# Mutating a nanobody against a hydrophobic patch on MJ0298

The target, uncharacterized protein MJ0298 from Methanocaldococcus jannaschii: MKALILYKSIHHKNTEKIAKTIADELNADIYNIDKVSPDIIENYDLIGFGSGIYFGKHHKSIFKFLDKISKTNKKAFIFSTAGFPFLKSMFHKELRDKLKSKGFEILGEFCCKGYHTYGIFKLFGGLNKNHPNEDDIKKAKEFAKSILKN

The starting nanobody: QVQLVESGGGLVQPGGSLRLSCAASGFTLSDYINTWVRQAPGKGPEWIAVISPDGLTWRTDSTKGRFTISRDNAKNTLYLQMTSLKPEDTALYYCAKIATRPRDKDNDYRGPGTQVTVSS

The predicted pose of the binder on its target:
């Protein structure tokens, strides 16, 4: 199964760290989603999409990319870094719905803590300092292995 | 005209209980993620508890289950029920809303705080 990971990472490289971890486990190609044409997905069987969570959902770059592709029957997975990972189901809803509308089969979803220092988090000295940490990396590896097993 | 106003703090003996309230005006609490954060003298801020729009809750392990977040949507009020209070719980307690929309211009994401002092 030829895998591709597309990510957007803005603050503290939270999501980039997780994206690289998953890519290593899947032996996947990895790109910043802003740096590739939508046509790239045609070369792959499995596409991972990930970003930090901003205002309750994935970064808009992910959605803009998906608006430019035709319906497909490829496989996907979703990942994110967030202030409150226990809210994964809520944070992933829009991307999950968008991928399904494009015909993707979603194989799994992953979310872990990421360091946030903007907005209200700045007033309180940030949230999840030092995350993603070694335990988050271990969980990302386990998730990637689960995707390989289907 | 967004406001959050905490109340219910005060001086309490070890082992006591308090319920903190956070009255919101200018917005609907249940449209946002709401949180309690505390700051003790000489320490960094500590995130205590979170409640989602749908009522899913989280709380920090450091309080060992003694503190419970809740929300009364009819009163537009957030609560923190604190039990078995210890001297290390002495802090200024803030409530806050966390933006779930791309708006940068809320005047206040937190209230002024309410002081809890646990001392014999």
């Amino acid at each position: 199964m030829k895998a591709l990971i597309l990510y957007k990472s803005i603050h503290h490289k939270n999501t980039e760290k997780i994206a690289k971890t998953i890519a290593d486990e899947l032996n996947a190609d990895i790109y910043n989603i802003d740096k590739v044409s939508p046509d790239i997905i045609e070369n792959y069987d499995l596409i991972g999409f990930g970003s930090g969570i901003y205002f309750g959902k994935h970064h808009k770059s992910i959605f803009k990319f998906l608006d430019k592709i035709s319906k497909t029957n490829k496989k996907a997975f979703i990942f994110s870094t967030a202030g409150f990972p226990f809210l994964k189901s809520m944070f992933h809803k829009e991307l999950r719905d968008k991928l399904k509308s494009k015909g993707f089969e979603i194989l799994g979803e992953f979310c872990c803590k990421g360091y946030h220092t903007y907005g209200i988090f700045k007033l309180f000295g940030g949230l999840n300092k030092n995350h993603p940490n070694e335990d988050d990396i271990k969980k990302a590896k386990e998730f990637a292995k689960s995707i390989l097993k289907n | 005209q967004v406001q959050l106003v905490e109340s219910g703090g005060g001086l309490v003996q070890p082992g006591g209980s308090l319920r903190l309230s956070c009255a919101a005006s200018g917005f609907t609490l249940s449209d946002y993620i709401n949180t309690w954060v505390r700051q003790a003298p000489g320490k960094g801020p500590e995130w205590i508890a979170v409640i989602s729009p749908d009522g899913l809750t989280w709380r920090t392990d450091s309080t060992k289950g003694r503190f419970t977040i809740s929300r009364d949507n009819a009163k537009n009020t957030l609560y923190l029920q604190m039990t078995s209070l210890k001297p290390e719980d002495t802090a200024l307690y803030y409530c806050a809303k966390i933006a779930t929309r791309p708006r940068d211009k809320d005047n206040d994401y937190r209230g002024p705080g309410t002081q809890v002092t646990v001392s014999s």

The site was largely hydrophobic. The nanobody's CDR1 and CDR2 loops covered target F84, F86, L87, M90 and F91, while CDR3 reached target F55, F84, I120 and F121. Binder framework residues V37, P45, W47, Y94 and R110 surrounded target F124.

Numbering is sequential along each chain and follows no antibody scheme. Every structure and binding effect described here was computed, not measured.

## 1. Y109V

Binder Y109, in CDR3, only grazed target I120. The mutant ranked about level with the starting design and was not kept. Valine grazed the same residue, suggesting that the ring contributed little.

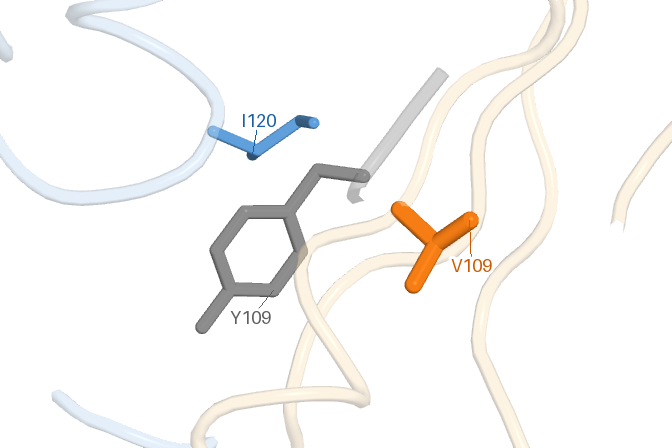
Y109V beside target I120, with the old side chain gray, the new one orange and target residues blue. Each close-up shows one of several predicted models, with close polar atoms joined by dashes; the text follows the consensus of the predictions, so the two can differ.

## 2. L56I/A99L

In CDR2, L56 lay against target F86 and L87; in CDR3, A99 met target F55. The predicted effect was neutral, and the starting design stayed. I56 had no steady contact, and L99 touched target Y118 instead of F55. Binder R101 settled against F55, one of several gains that may have offset the losses.

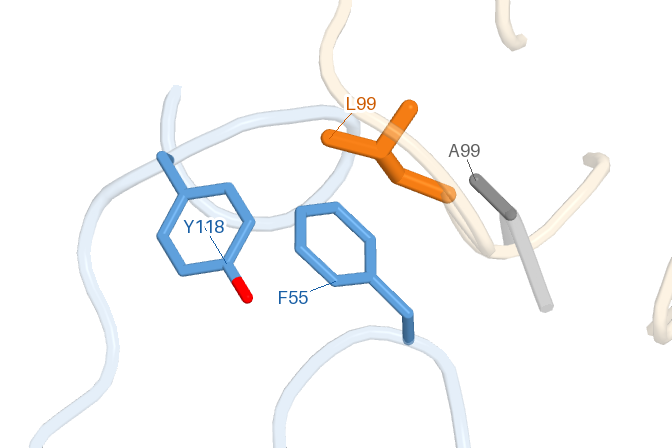
A99L with target F55 and Y118.

## 3. S52L/W58M

CDR2 residues S52 and W58 rested on target L87 and F86, respectively. This mutant was predicted to bind far worse and was dropped. It could not be placed reliably on the target. Crowding at position 52 or loss of aromatic packing at 58 could have been responsible.

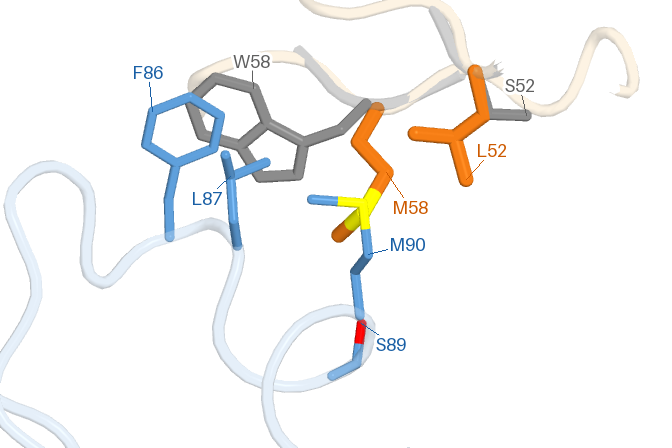
S52L/W58M near target F86, L87, S89 and M90, with the old binder laid onto the new pose.

## 4. T100L/R101K

In CDR3, T100 brushed target F55 and G56, and R101 brushed F55. The pair ranked slightly higher and became the working design. Those light contacts persisted, and L100 also just reached target M90. Extra nonpolar surface may have helped, though the two mutations were not separated here.

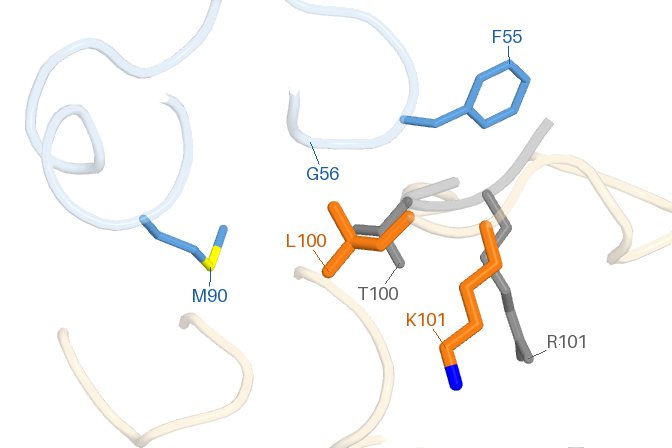
T100L/R101K with target F55, G56 and M90.

## 5. V50I/Y109F

V50, in CDR2, sat against target F84 and F86, while binder Y109 skimmed target I120. By the model, the mutant was less likely to bind, so it was discarded. Both positions kept their partners, but binder I33 lost target M90 and F91, and binder S52 lost target L87. Isoleucine's added bulk may have nudged these neighbors away, although Y109F could also have contributed.

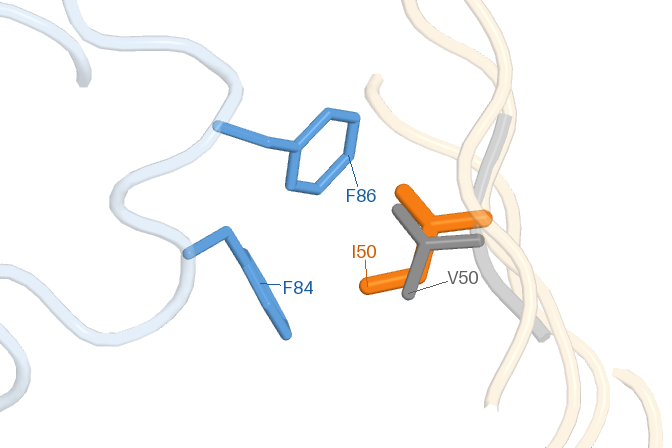
V50I with target F84 and F86.

## 6. P102W/Y109V

CDR3 residue P102 leaned on target F55, and Y109 lay at the edge of target I120. The ranking hardly moved, and neither mutation was kept. W102 and V109 retained those contacts. Binder K105 gained target F55 while binder P53 lost target M90, possibly an even trade.

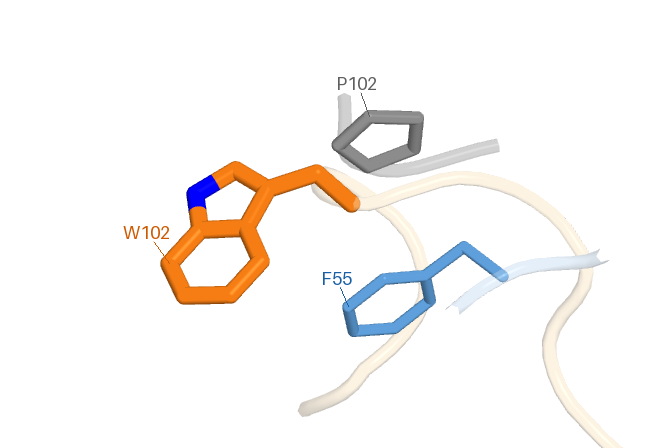
P102W beside target F55.

## 7. N34L/P102Y

N34, in CDR1, had no stable target contact, whereas binder P102 touched target F55. Predicted binding was about the same, leaving the working design unchanged. L34 found no partner. Y102 kept F55 and formed a hydrogen bond to target K60, but binder I98 lost target F84. A new hydrogen bond need not bring a net gain, since it competes with water.

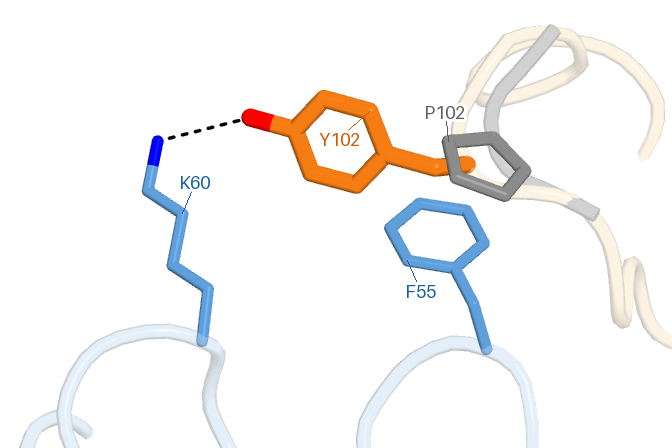
P102Y with target F55 and K60.

## 8. W58I/P102F

Binder W58 covered target F86, and binder P102 met target F55. The predicted effect was strongly negative, and the mutant, which had no reliable pose, was rejected. Other aromatic residues had been tolerated at 102, and both mutants lacking W58 had fallen sharply. Losing tryptophan's broad ring was therefore the likelier cause, though it was not tested alone.

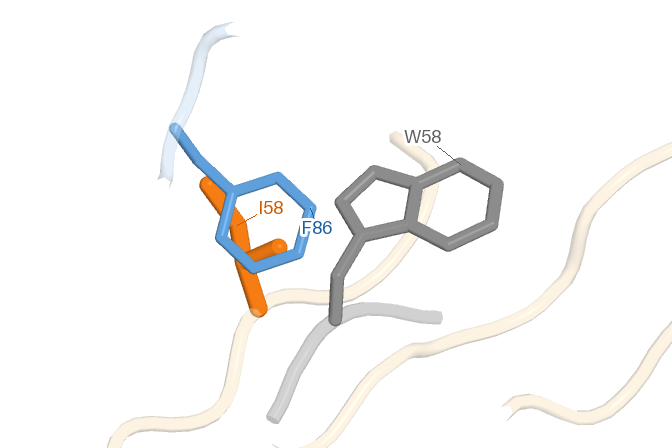
W58I beside target F86.

## 9. K101Q

Binder K101 made only glancing contact with target F55. The mutant ranked neither higher nor lower, so lysine stayed. Glutamine touched F55 just as lightly, suggesting that a positive charge mattered little here.

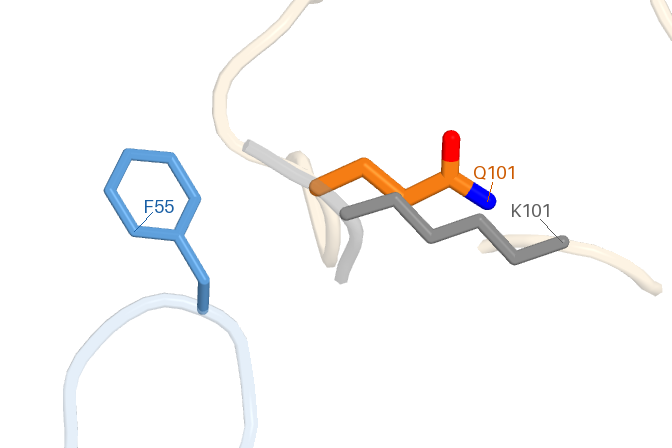
K101Q beside target F55.

## 10. A99Y/D108E

Binder A99 touched target F55. In the working design, CDR3 residue D108 lay against target I120 and hydrogen-bonded to its backbone. The mutant ranked worse and was set aside. Y99 still met F55, but E108 lost the hydrogen bond and barely reached I120. Glutamate's extra length may have spoiled that geometry, or tyrosine's bulk may have shifted the loop.

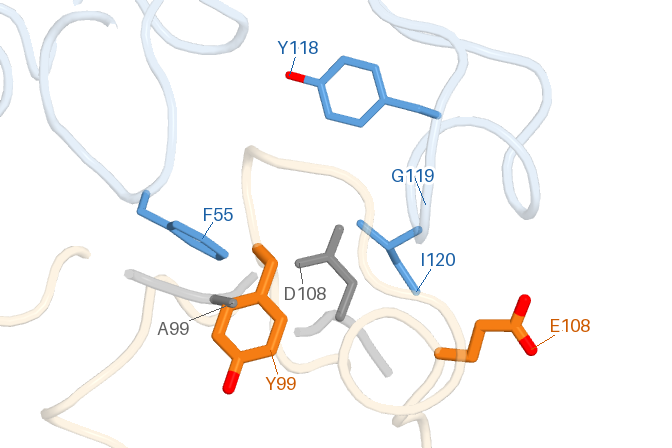
A99Y/D108E with target F55, Y118, G119 and I120.

## 11. L100W

Binder L100 lightly touched target F55, G56 and M90. The model found the mutant about as likely to bind, and leucine was retained. W100 made fuller contact with M90, but binder L56 lost target F86 and binder A99 lost target F55. The larger side chain seemed merely to redistribute contacts.

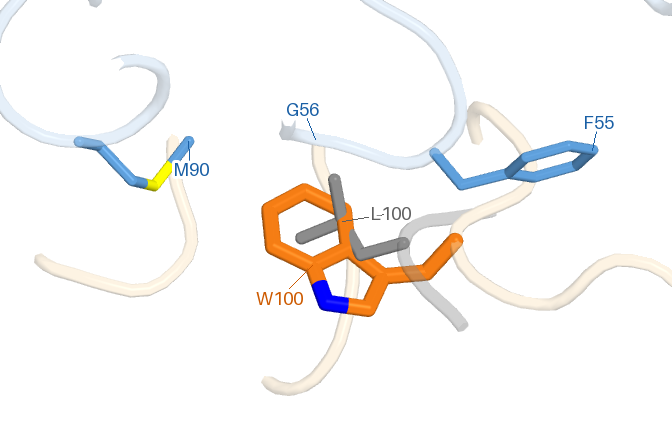
L100W with target F55, G56 and M90.

## 12. A99M/D108L

Binder A99 rested on target F55, while binder D108 held the backbone of target I120. The predicted effect was negative, and both original residues stayed. M99 reached target Y54 as well as F55, but L108 had no lasting contact, and several binder contacts with target F86 and L87 disappeared. Leucine's side chain cannot hydrogen-bond, so losing D108 was again a plausible cost, again confounded by a larger residue at 99.

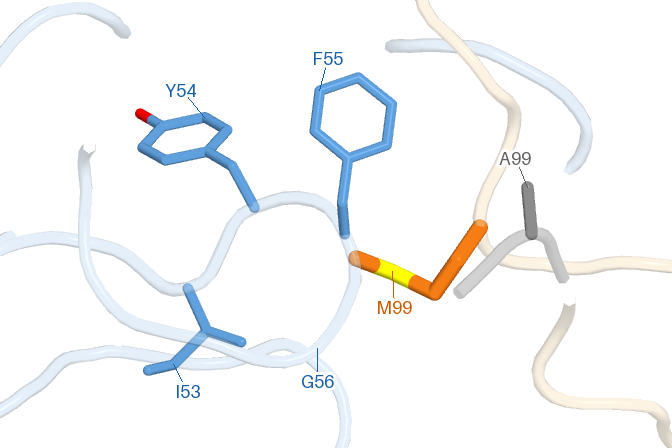
A99M with target I53, Y54, F55 and G56.

## 13. I98Y/K101R

In CDR3, I98 nestled among target F84, I120 and F121, and K101 grazed target F55. This mutant ranked about level with the working design and was not adopted. Y98 and R101 kept the same partners, suggesting that the hydrophobic cluster could accept a ring without clearly preferring one.

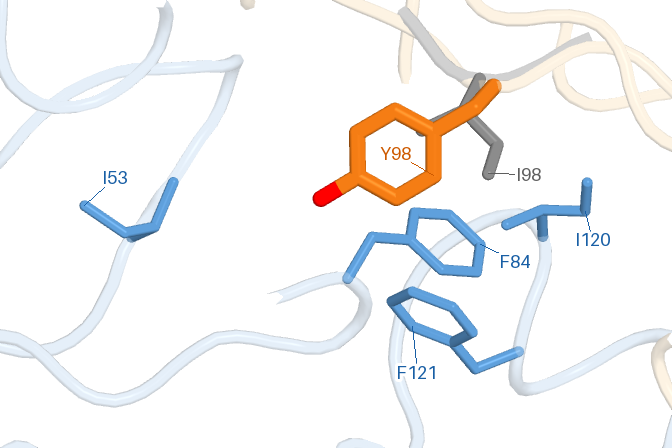
I98Y with target I53, F84, I120 and F121.

## 14. P102E

Binder P102 sat against target F55. The mutant was predicted to bind better and became the working design. E102 also lay against F55, so the contacts did not explain the gain. Its negative charge may have suited the lysine-rich target, whose K60 had been within reach of tyrosine at this position, but no salt bridge was seen.

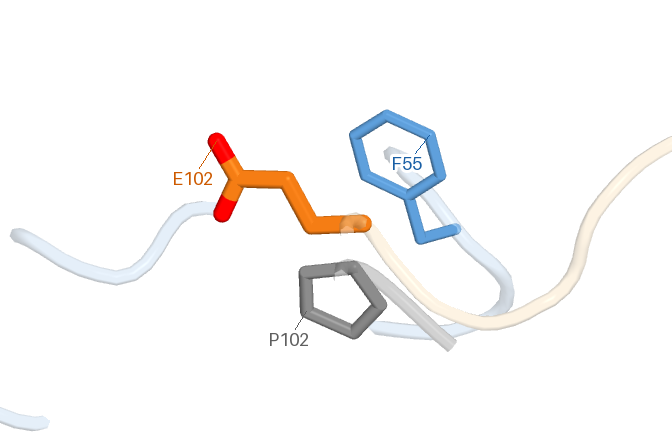
P102E beside target F55.

## 15. D54N/A99P

Binder D54, in CDR2, had no steady partner, and binder A99 touched target F55. The mutant ranked slightly better, and both mutations were carried forward. N54 still lacked a partner and P99 still met F55, leaving no explanation in the contacts. Proline may have stiffened CDR3, or removing the charge at 54 may have helped.

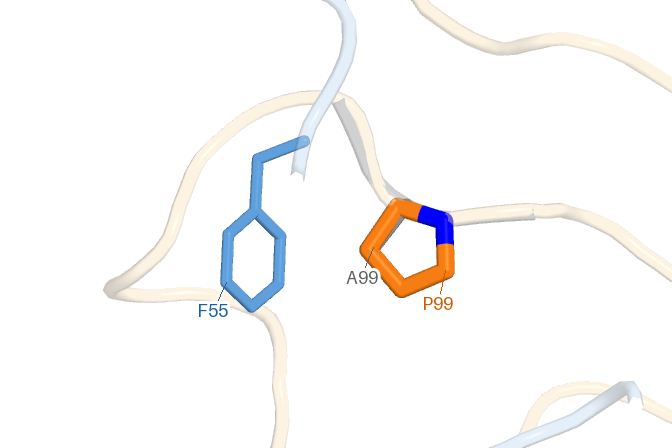
A99P beside target F55.

## The final design and what the target wants

The best design overall carried D54N/A99P/T100L/R101K/P102E: QVQLVESGGGLVQPGGSLRLSCAASGFTLSDYINTWVRQAPGKGPEWIAVISPNGLTWRTDSTKGRFTISRDNAKNTLYLQMTSLKPEDTALYYCAKIPLKERDKDNDYRGPGTQVTVSS

It ranked far higher than the starting nanobody, and its interface was predicted with moderate confidence.

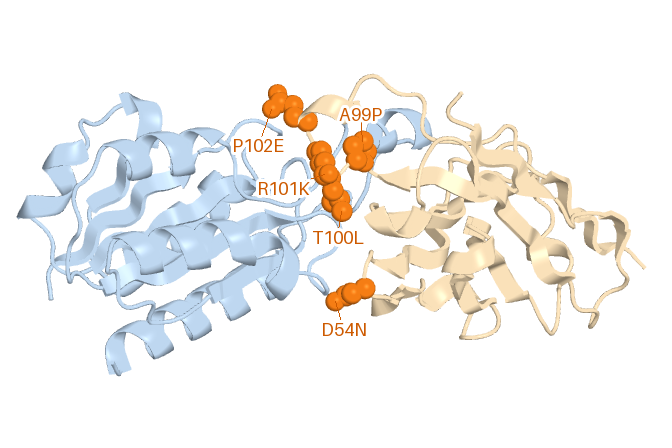
The final complex, with the target pale blue, the binder pale orange and side chains that differ from the start as orange spheres.

The predictions favored keeping the binder's largely hydrophobic face intact. Binder V37, P45, W47, Y94 and R110 enclosed target F124, and binder I33 spanned target L87, M90 and F91. Binder V50 and the aromatic W58 covered target F86, while a hydrophobic residue at binder 98 met target F84, I120 and F121.

The predicted gains came mostly from CDR3 near target F55. Glutamate at 102 was the only mutation to help on its own; proline at 99 and leucine at 100 each belonged to a slightly favorable pair. Larger aromatic residues at 98, 100 and 102 brought no evident benefit.

Above all, the predictions argued against replacing W58. They also disfavored mutants that enlarged S52 or V50, or that replaced D108 while adding bulk at 99, although D108 was not among the final design's main contacts. Each of these cautions rested on paired mutations.